Biochemist: Which surface of the target does this nanobody cover?

Structural biologist: A mostly helical patch, with strand residues alongside, on a stress-response A/B barrel domain-containing protein from Bacteroidota. All structures here are predictions, and every binding outcome is computed from them rather than measured.

Biochemist: The target sequence is: MIHHIVMFKLSDTENRALKEHNKRELKKRLEALPPKIDVIRSMEVGINVKESPRAFDVVLVSTFDNLDDLETYRVHPAHQEVVSYVGQIREQTASVDYEM

The starting nanobody is: DVQLVESGGGLVQPGGSLRLSCAASGRTFSTYLMGWFRQAPGKEREFVVAIFGGGSTVDAVSLEGRFTISRDNAKNTVYLQINSLRPEDTAVYYCASVIADFDTVSYKAEDYDYWGQGTLVTVSS

Predicted complex (target, then binder):
Amino acid sequence: MIHHIVMFKLSDTENRALKEHNKRELKKRLEALPPKIDVIRSMEVGINVKESPRAFDVVLVSTFDNLDDLETYRVHPAHQEVVSYVGQIREQTASVDYEM
Amino acid sequence: DVQLVESGGGLVQPGGSLRLSCAASGRTFSTYLMGWFRQAPGKEREFVVAIFGGGSTVDAVSLEGRFTISRDNAKNTVYLQINSLRPEDTAVYYCASVIADFDTVSYKAEDYDYWGQGTLVTVSS
């Protein structure tokens, strides 16, 4: 089983309400993927609650049966729509893929 | 594999406009991040503009919005509209593509997997 973990740091804005909206919108878009992409075994999305200079804003925690299923997810049109949205709002991402 | 073929280059007068096309072969065109880069004689390749599969765009700030990208997924084609052409826009223009990840940087050439052969745009002086 493959664990796919992604942390997102969203771009700062002068409008704090906009940044909070973008966190919720990203969570909403990610959580809409499991009904559309049957290789997603599990998916959880969390919004950071502890402010810190080193903290990221949103975390995706997901699982797949194998690397081939992860690739099917990666190229899926529904996933790519979220990737496009992330490109508009992210400053930085970090990811880990590990086997358990 | 994806093959990319640019067309529409040529000689144009300053102040004119030109539309370049990039025809893509292969499956899943609608999922690709598509970008335009250019390389002037004696200079490094530079980012011009890119469009994600969902339609969002990123452009080079230095080009002041004179370059507009669009895509037609039914025709597997991206377009580059170049307005207010200047002699400094003379370059070989390249189309590039990649299936983007969350960390893909659209203005970095090294993040793109597939490249066309280029089409030459010459702006007369």
């Amino acid at each position: 089983m493959i664990h796919h973990i992604v942390m997102f740091k969203l771009s700062d804005t002068e409008n704090r309400a906009l940044k909070e909206h973008n966190k919720r919108e990203l969570k909403k878009r990610l959580e809409a993927l499991p009904p559309k992409i049957d290789v997603i075994r599990s998916m959880e999305v969390g919004i950071n609650v502890k402010e810190s200079p080193r903290a990221f804003d949103v975390v995706l925690v997901s699982t797949f049966d194998n690397l081939d299923d992860l690739e099917t997810y990666r190229v899926h049109p529904a996933h790519q729509e979220v990737v496009s949205y992330v490109g508009q709002i992210r400053e930085q991402t970090a990811s880990v893929d590990y086997e358990m | 594999d994806v093959q990319l073929v640019e067309s529409g280059g040529g000689l144009v007068q300053p102040g004119g406009s030109l539309r370049l096309s990039c025809a893509a072969s292969g499956r899943t065109f609608s999922t690709y991040l598509m970008g335009w880069f250019r390389q002037a004689p004696g200079k490094e390749r530079e980012f011009v503009v890119a469009i994600f599969g969902g339609g969002s765009t990123v452009d080079a700030v230095s080009l002041e919005g004179r370059f507009t990208i669009s895509r037609d997924n039914a025709k597997n084609t991206v377009y580059l509209q170049i307005n207010s052409l200047r002699p400094e826009d003379t370059a070989v223009y390249y189309c590039a593509s990649v299936i983007a990840d969350f960390d893909t940087v659209s203005y970095k050439a090294e993040d793109y997997d597939y490249w066309g052969q280029g089409t030459l745009v010459t702006v007369s002086s």

Numbering runs sequentially along each chain. Each design mutates the best nanobody so far, the incumbent. What happens with G54D and S56N in CDR2, plus V105N in CDR3?

Structural biologist: G54 has no stable partner, S56 hydrogen-bonds to target S84, and V105 grazes target R90. Computed binding goes up, making this the incumbent. D54 and N56 both hydrogen-bond to S84, and N105 to R90. The added bonds probably help, though no single mutation can be credited.

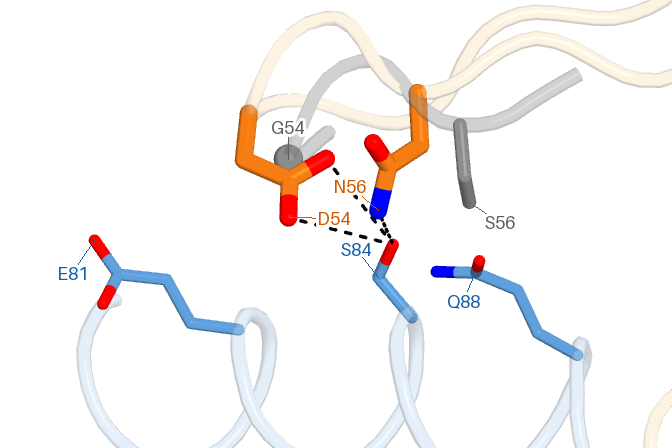
S56N and G54D near target E81, S84 and Q88, with old side chains gray, new ones orange and target residues blue. Dashes in these pictures mark polar contacts in a single prediction; the text counts only contacts that most of the models share.

Biochemist: What about F102N in CDR3?

Structural biologist: F102 sits among target V6, F8, H79, V82, V83 and V86, its backbone bonded to R90. Predicted affinity decreases sharply. Asparagine keeps that bond but packs against only F8 and V86, and is probably too small and polar for this greasy pocket.

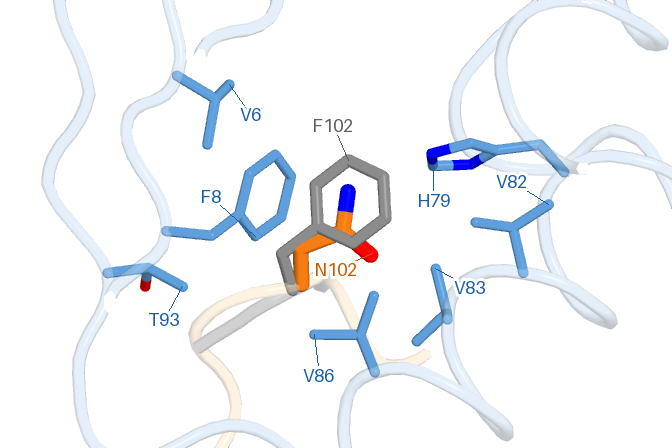
F102N among target V6, F8, H79 and V86.

Biochemist: And T31N in CDR1, with F102I and D103I?

Structural biologist: T31 rests on target P77, F102 occupies the pocket, and D103 brushes target R90 and T93. The calculation strongly disfavors this design. N31 hardly reaches the target, I102 misses H79, and binder D101 loses its salt bridge to target R74, although I103 packs against T93. Losing the ring may contribute.

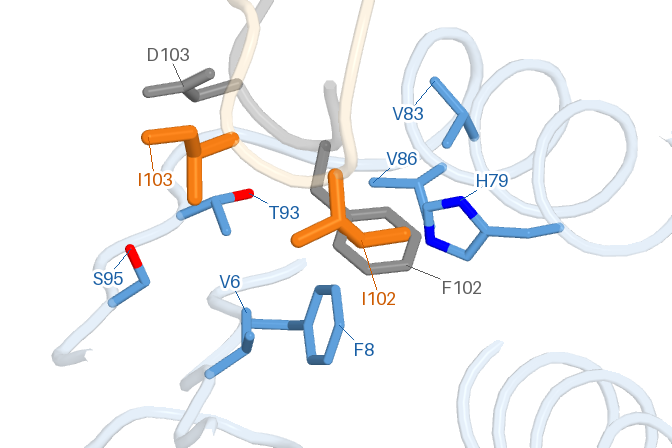
F102I and D103I near target F8, H79 and T93.

Biochemist: How does N56L fare?

Structural biologist: N56 hydrogen-bonds to target S84. Computed binding is about unchanged, so the incumbent stays. Leucine lies against S84 and Q88, perhaps trading the bond for comparable packing.

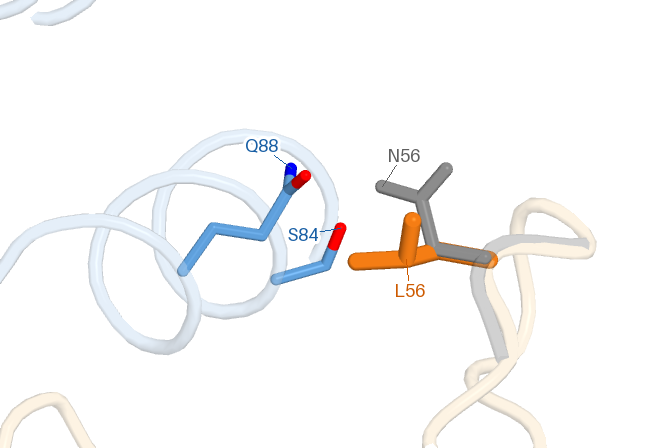
N56L beside target S84 and Q88.

Biochemist: What of T31I with S106L in CDR3?

Structural biologist: T31 touches target P77, while S106 has no regular contact. Predicted affinity increases, and both mutations carry forward. I31 spans target V75, P77 and Q80, whereas L106 only skims R90. Broader hydrophobic packing by I31 is a plausible cause, but it isn't isolated.

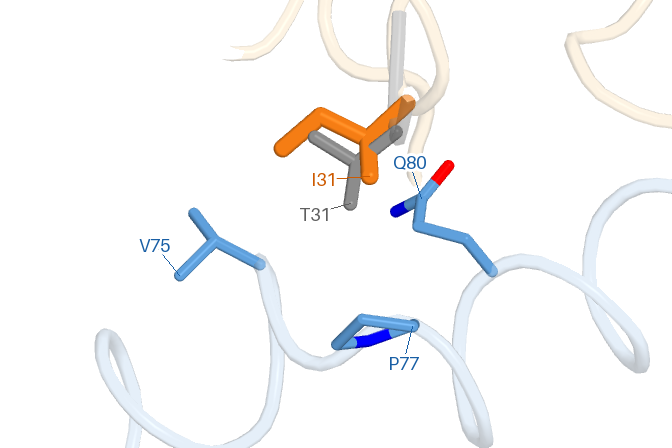
T31I beside target V75, P77 and Q80.

Biochemist: Then I31Y?

Structural biologist: I31 covers that V75, P77 and Q80 patch. By the model, the mutant is much less likely to bind. Tyrosine retains only P77, suggesting that its large, flat ring fits the surface poorly.

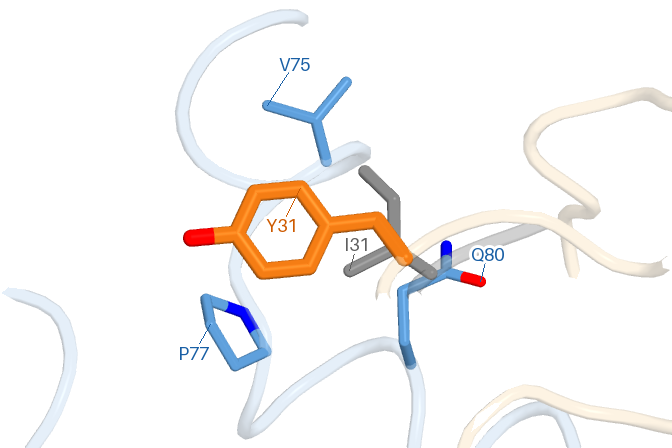
I31Y beside target V75, P77 and Q80.

Biochemist: What do I99L and D101S do in CDR3?

Structural biologist: I99 leans on target R74 and V75, with a backbone bond to R74, and D101 salt-bridges R74. Computed binding goes down. Leucine preserves its predecessor's contacts and adds Q80, but serine merely brushes V83. The lost charge pairing may matter, as may leucine's different branching.

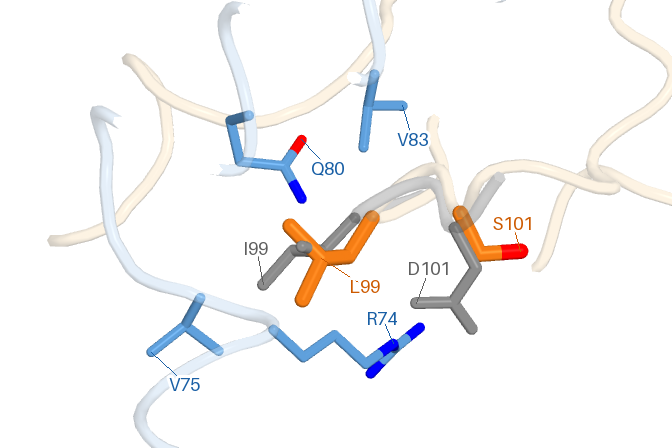
I99L and D101S near target R74, V75, Q80 and V83.

Biochemist: And N56D, D101E and F102Y together?

Structural biologist: N56 contacts target S84 and Q88, and D101 pairs with R74. In this incumbent, F102 also reaches target L30 and makes a backbone bond to T93. The combination is heavily disfavored by the calculation. No reliable arrangement of the complex emerges, so contacts cannot explain why.

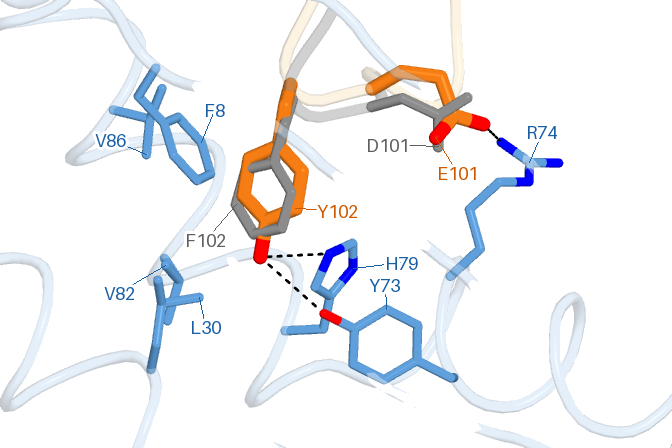
F102Y and D101E with target F8, L30, R74 and H79.

Biochemist: How about F52A in CDR2, with D101E and L106P?

Structural biologist: F52 covers target V83 and S84, D101 pairs with R74, and L106 grazes R90. Predicted affinity decreases greatly. E101 keeps the salt bridge, but A52 scarcely meets S84 and P106 has no lasting contact. Binder N56, F102 and D103 also lose contacts. Removing the ring or constraining the loop could be responsible.

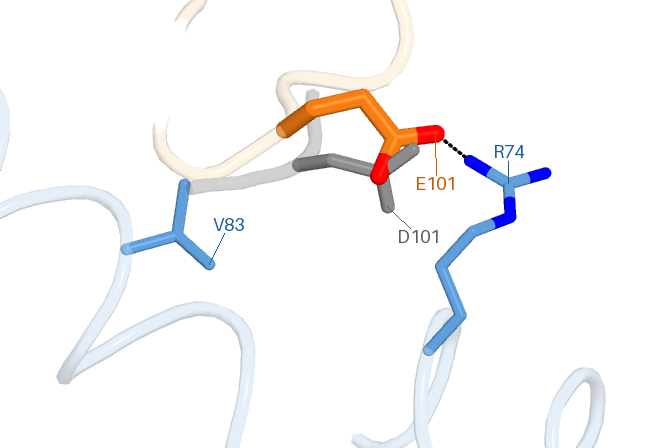
D101E beside target R74 and V83.

Biochemist: What does A100W do?

Structural biologist: A100, in CDR3, bonds through its backbone to target Q80. Computed binding goes down steeply. The model cannot place this binder with confidence, so a lack of room for tryptophan is only a guess.

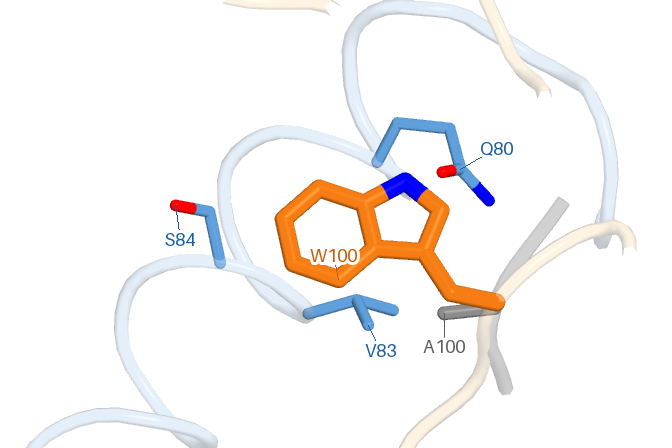
A100W with target Q80, V83 and S84.

Biochemist: And F102Y with D103K?

Structural biologist: F102 fills the pocket, while D103 touches target T93 and hydrogen-bonds to S95. This design is less likely to bind, by the model. Tyrosine gains a hydrogen bond to H79 but loses L30; lysine holds S95 but leaves T93. Burying a hydroxyl may cost more than the bond repays, although the charge reversal confounds that reading.

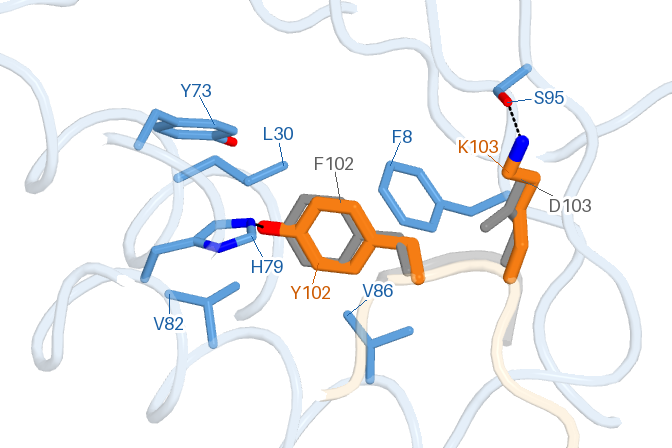
F102Y and D103K near target L30, H79 and S95.

Biochemist: What about F52L and T57N in CDR2?

Structural biologist: F52 lies over target V83 and S84, and T57 lightly touches Q88. The calculation disfavors the pair by a wide margin. Leucine keeps only S84, N57 finds no stable partner, and binder N56 loses its hold on S84 and Q88. The loop seems to sit less snugly.

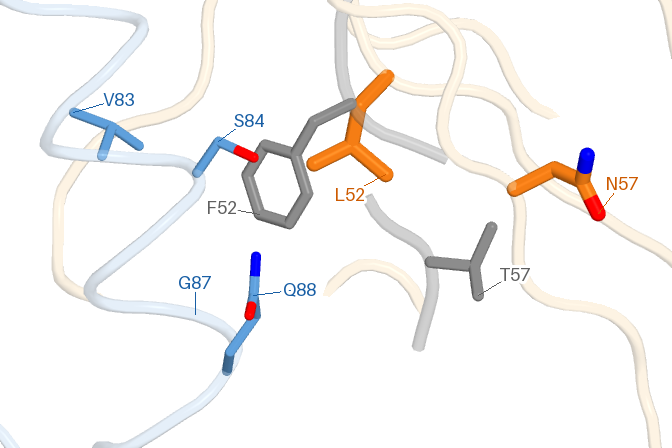
F52L and T57N near target V83, S84, G87 and Q88.

Biochemist: How does F102W fare?

Structural biologist: Phenylalanine contacts the pocket lining, including target V6, F8 and L30. Predicted affinity decreases. Tryptophan keeps those contacts, reaches L60 and hydrogen-bonds to H4, yet binder D103 loses target T93 and S95. The larger ring may displace its neighbor, so extra contacts need not mean a better fit.

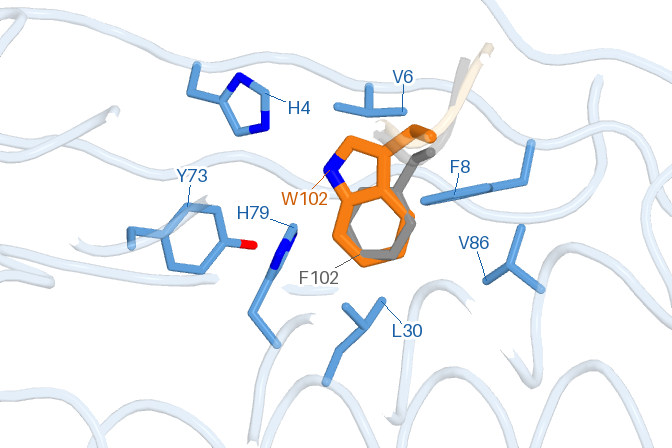
F102W among target H4, V6, F8 and L30.

Biochemist: And N56Y with T104N in CDR3?

Structural biologist: N56 bonds to target S84 and touches Q88; the T104 backbone bonds to R90. Computed binding goes far down. N104 preserves the backbone bond, while Y56 keeps only Q88. Leucine at 56 is tolerated without the S84 bond, so tyrosine's bulk, leaving S84 entirely or replacing threonine are likelier explanations.

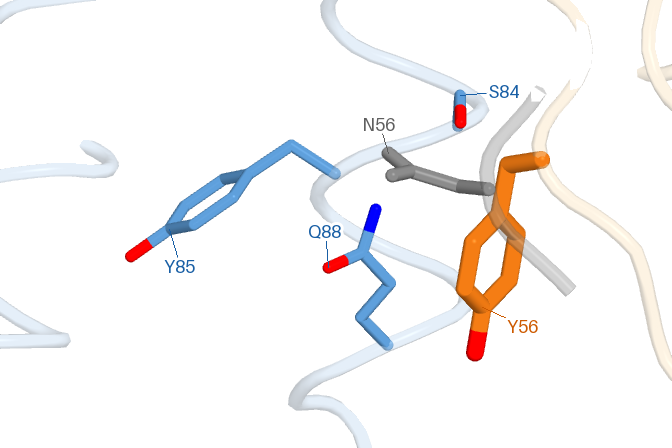
N56Y beside target S84, Y85 and Q88.

Biochemist: What comes of D101P and L106F?

Structural biologist: D101 salt-bridges target R74, and L106 skims R90. Predicted affinity holds roughly level, leaving the incumbent in place. Proline gives up the bridge, while F106 settles against target G87 and R90. Either gains offset losses or the bridge matters little.

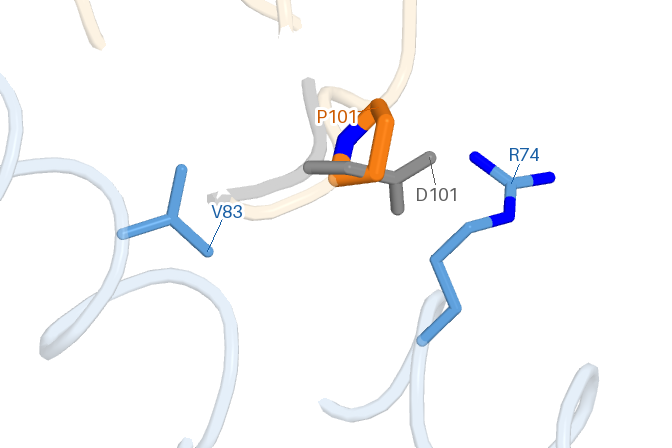
D101P beside target R74 and V83.

Biochemist: What about F102I alone?

Structural biologist: F102 reaches across the target's pocket. The model makes this mutant far less likely to bind. Isoleucine keeps the backbone bonds but loses L30, H79, V82 and V86. Hydrophobicity apparently isn't enough without the ring's reach and shape.

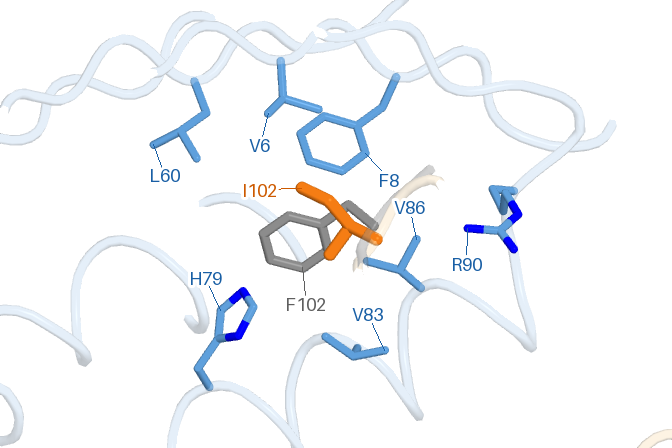
F102I among target V6, F8, H79 and V83.

Biochemist: And I99E?

Structural biologist: I99 rests against target R74 and V75. The mutation is strongly disfavored by the calculation. Glutamate forms a salt bridge with R74 but sits near target E71. Repulsion and lost nonpolar packing probably outweigh the new pairing.

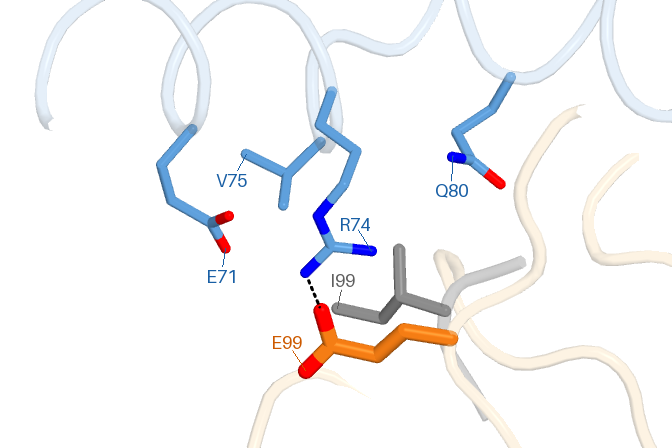
I99E near target E71, R74 and V75.

Biochemist: What does A100P do?

Structural biologist: A100 makes its backbone bond to target Q80. Computed binding goes up, and this becomes the incumbent. Proline retains the bond and nestles against Q80 and V83. Its compact ring probably fills spare space and may stiffen the loop.

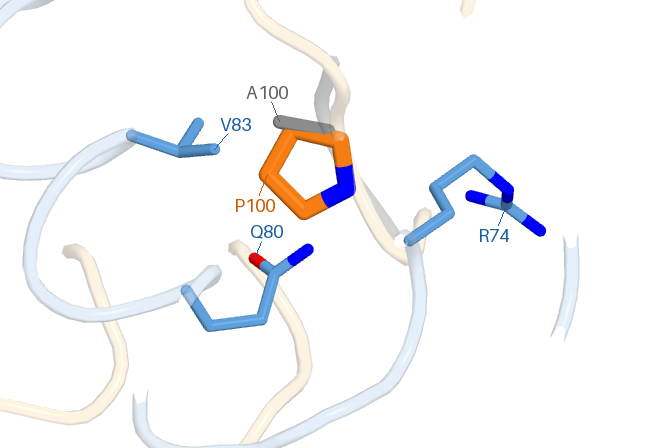
A100P beside target R74, Q80 and V83.

Biochemist: Which design is best overall?

Structural biologist: That one, carrying T31I, G54D, S56N, A100P, V105N and S106L. Its predicted affinity is far above the starting design's, and its interface is confidently modelled.

Its sequence is: DVQLVESGGGLVQPGGSLRLSCAASGRTFSIYLMGWFRQAPGKEREFVVAIFGDGNTVDAVSLEGRFTISRDNAKNTVYLQINSLRPEDTAVYYCASVIPDFDTNLYKAEDYDYWGQGTLVTVSS

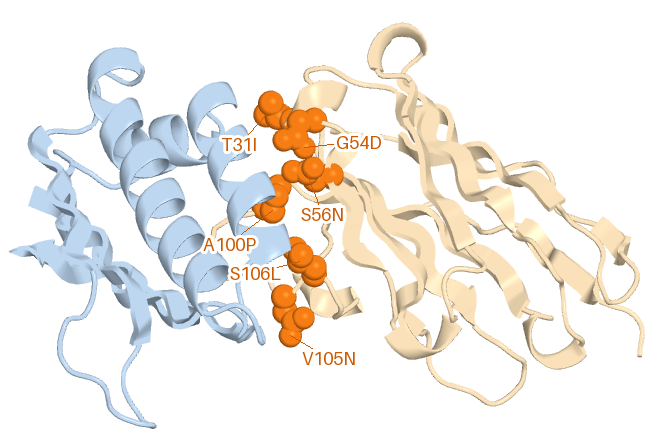
The whole final complex, with the target pale blue, the binder pale orange and side chains that differ from the start as orange spheres.

Biochemist: So what does this target want from a binder?

Structural biologist: The predictions favor phenylalanine at binder position 102, filling the hydrophobic pocket, with backbone bonds to target R90 and T93. Nearby, they favor nonpolar I99 against target R74 and V75, and compact P100 against Q80 and V83. Binder D103 and T104 extend the contact along target T93, S95 and R90, while position 101 seems more negotiable: its salt bridge is absent from the best design.

Outside CDR3, the evidence comes mostly from combined mutations. It favors branched, hydrophobic I31 near target P77, aromatic F52 over target V83 and S84, and hydrogen bonds from D54 and N56 to S84, though leucine also serves at 56.

The predictions argue against replacing F102, even with a larger ring, and against tyrosine at 31, negative charge at 99, tryptophan at 100 and, less certainly, smaller side chains at 52.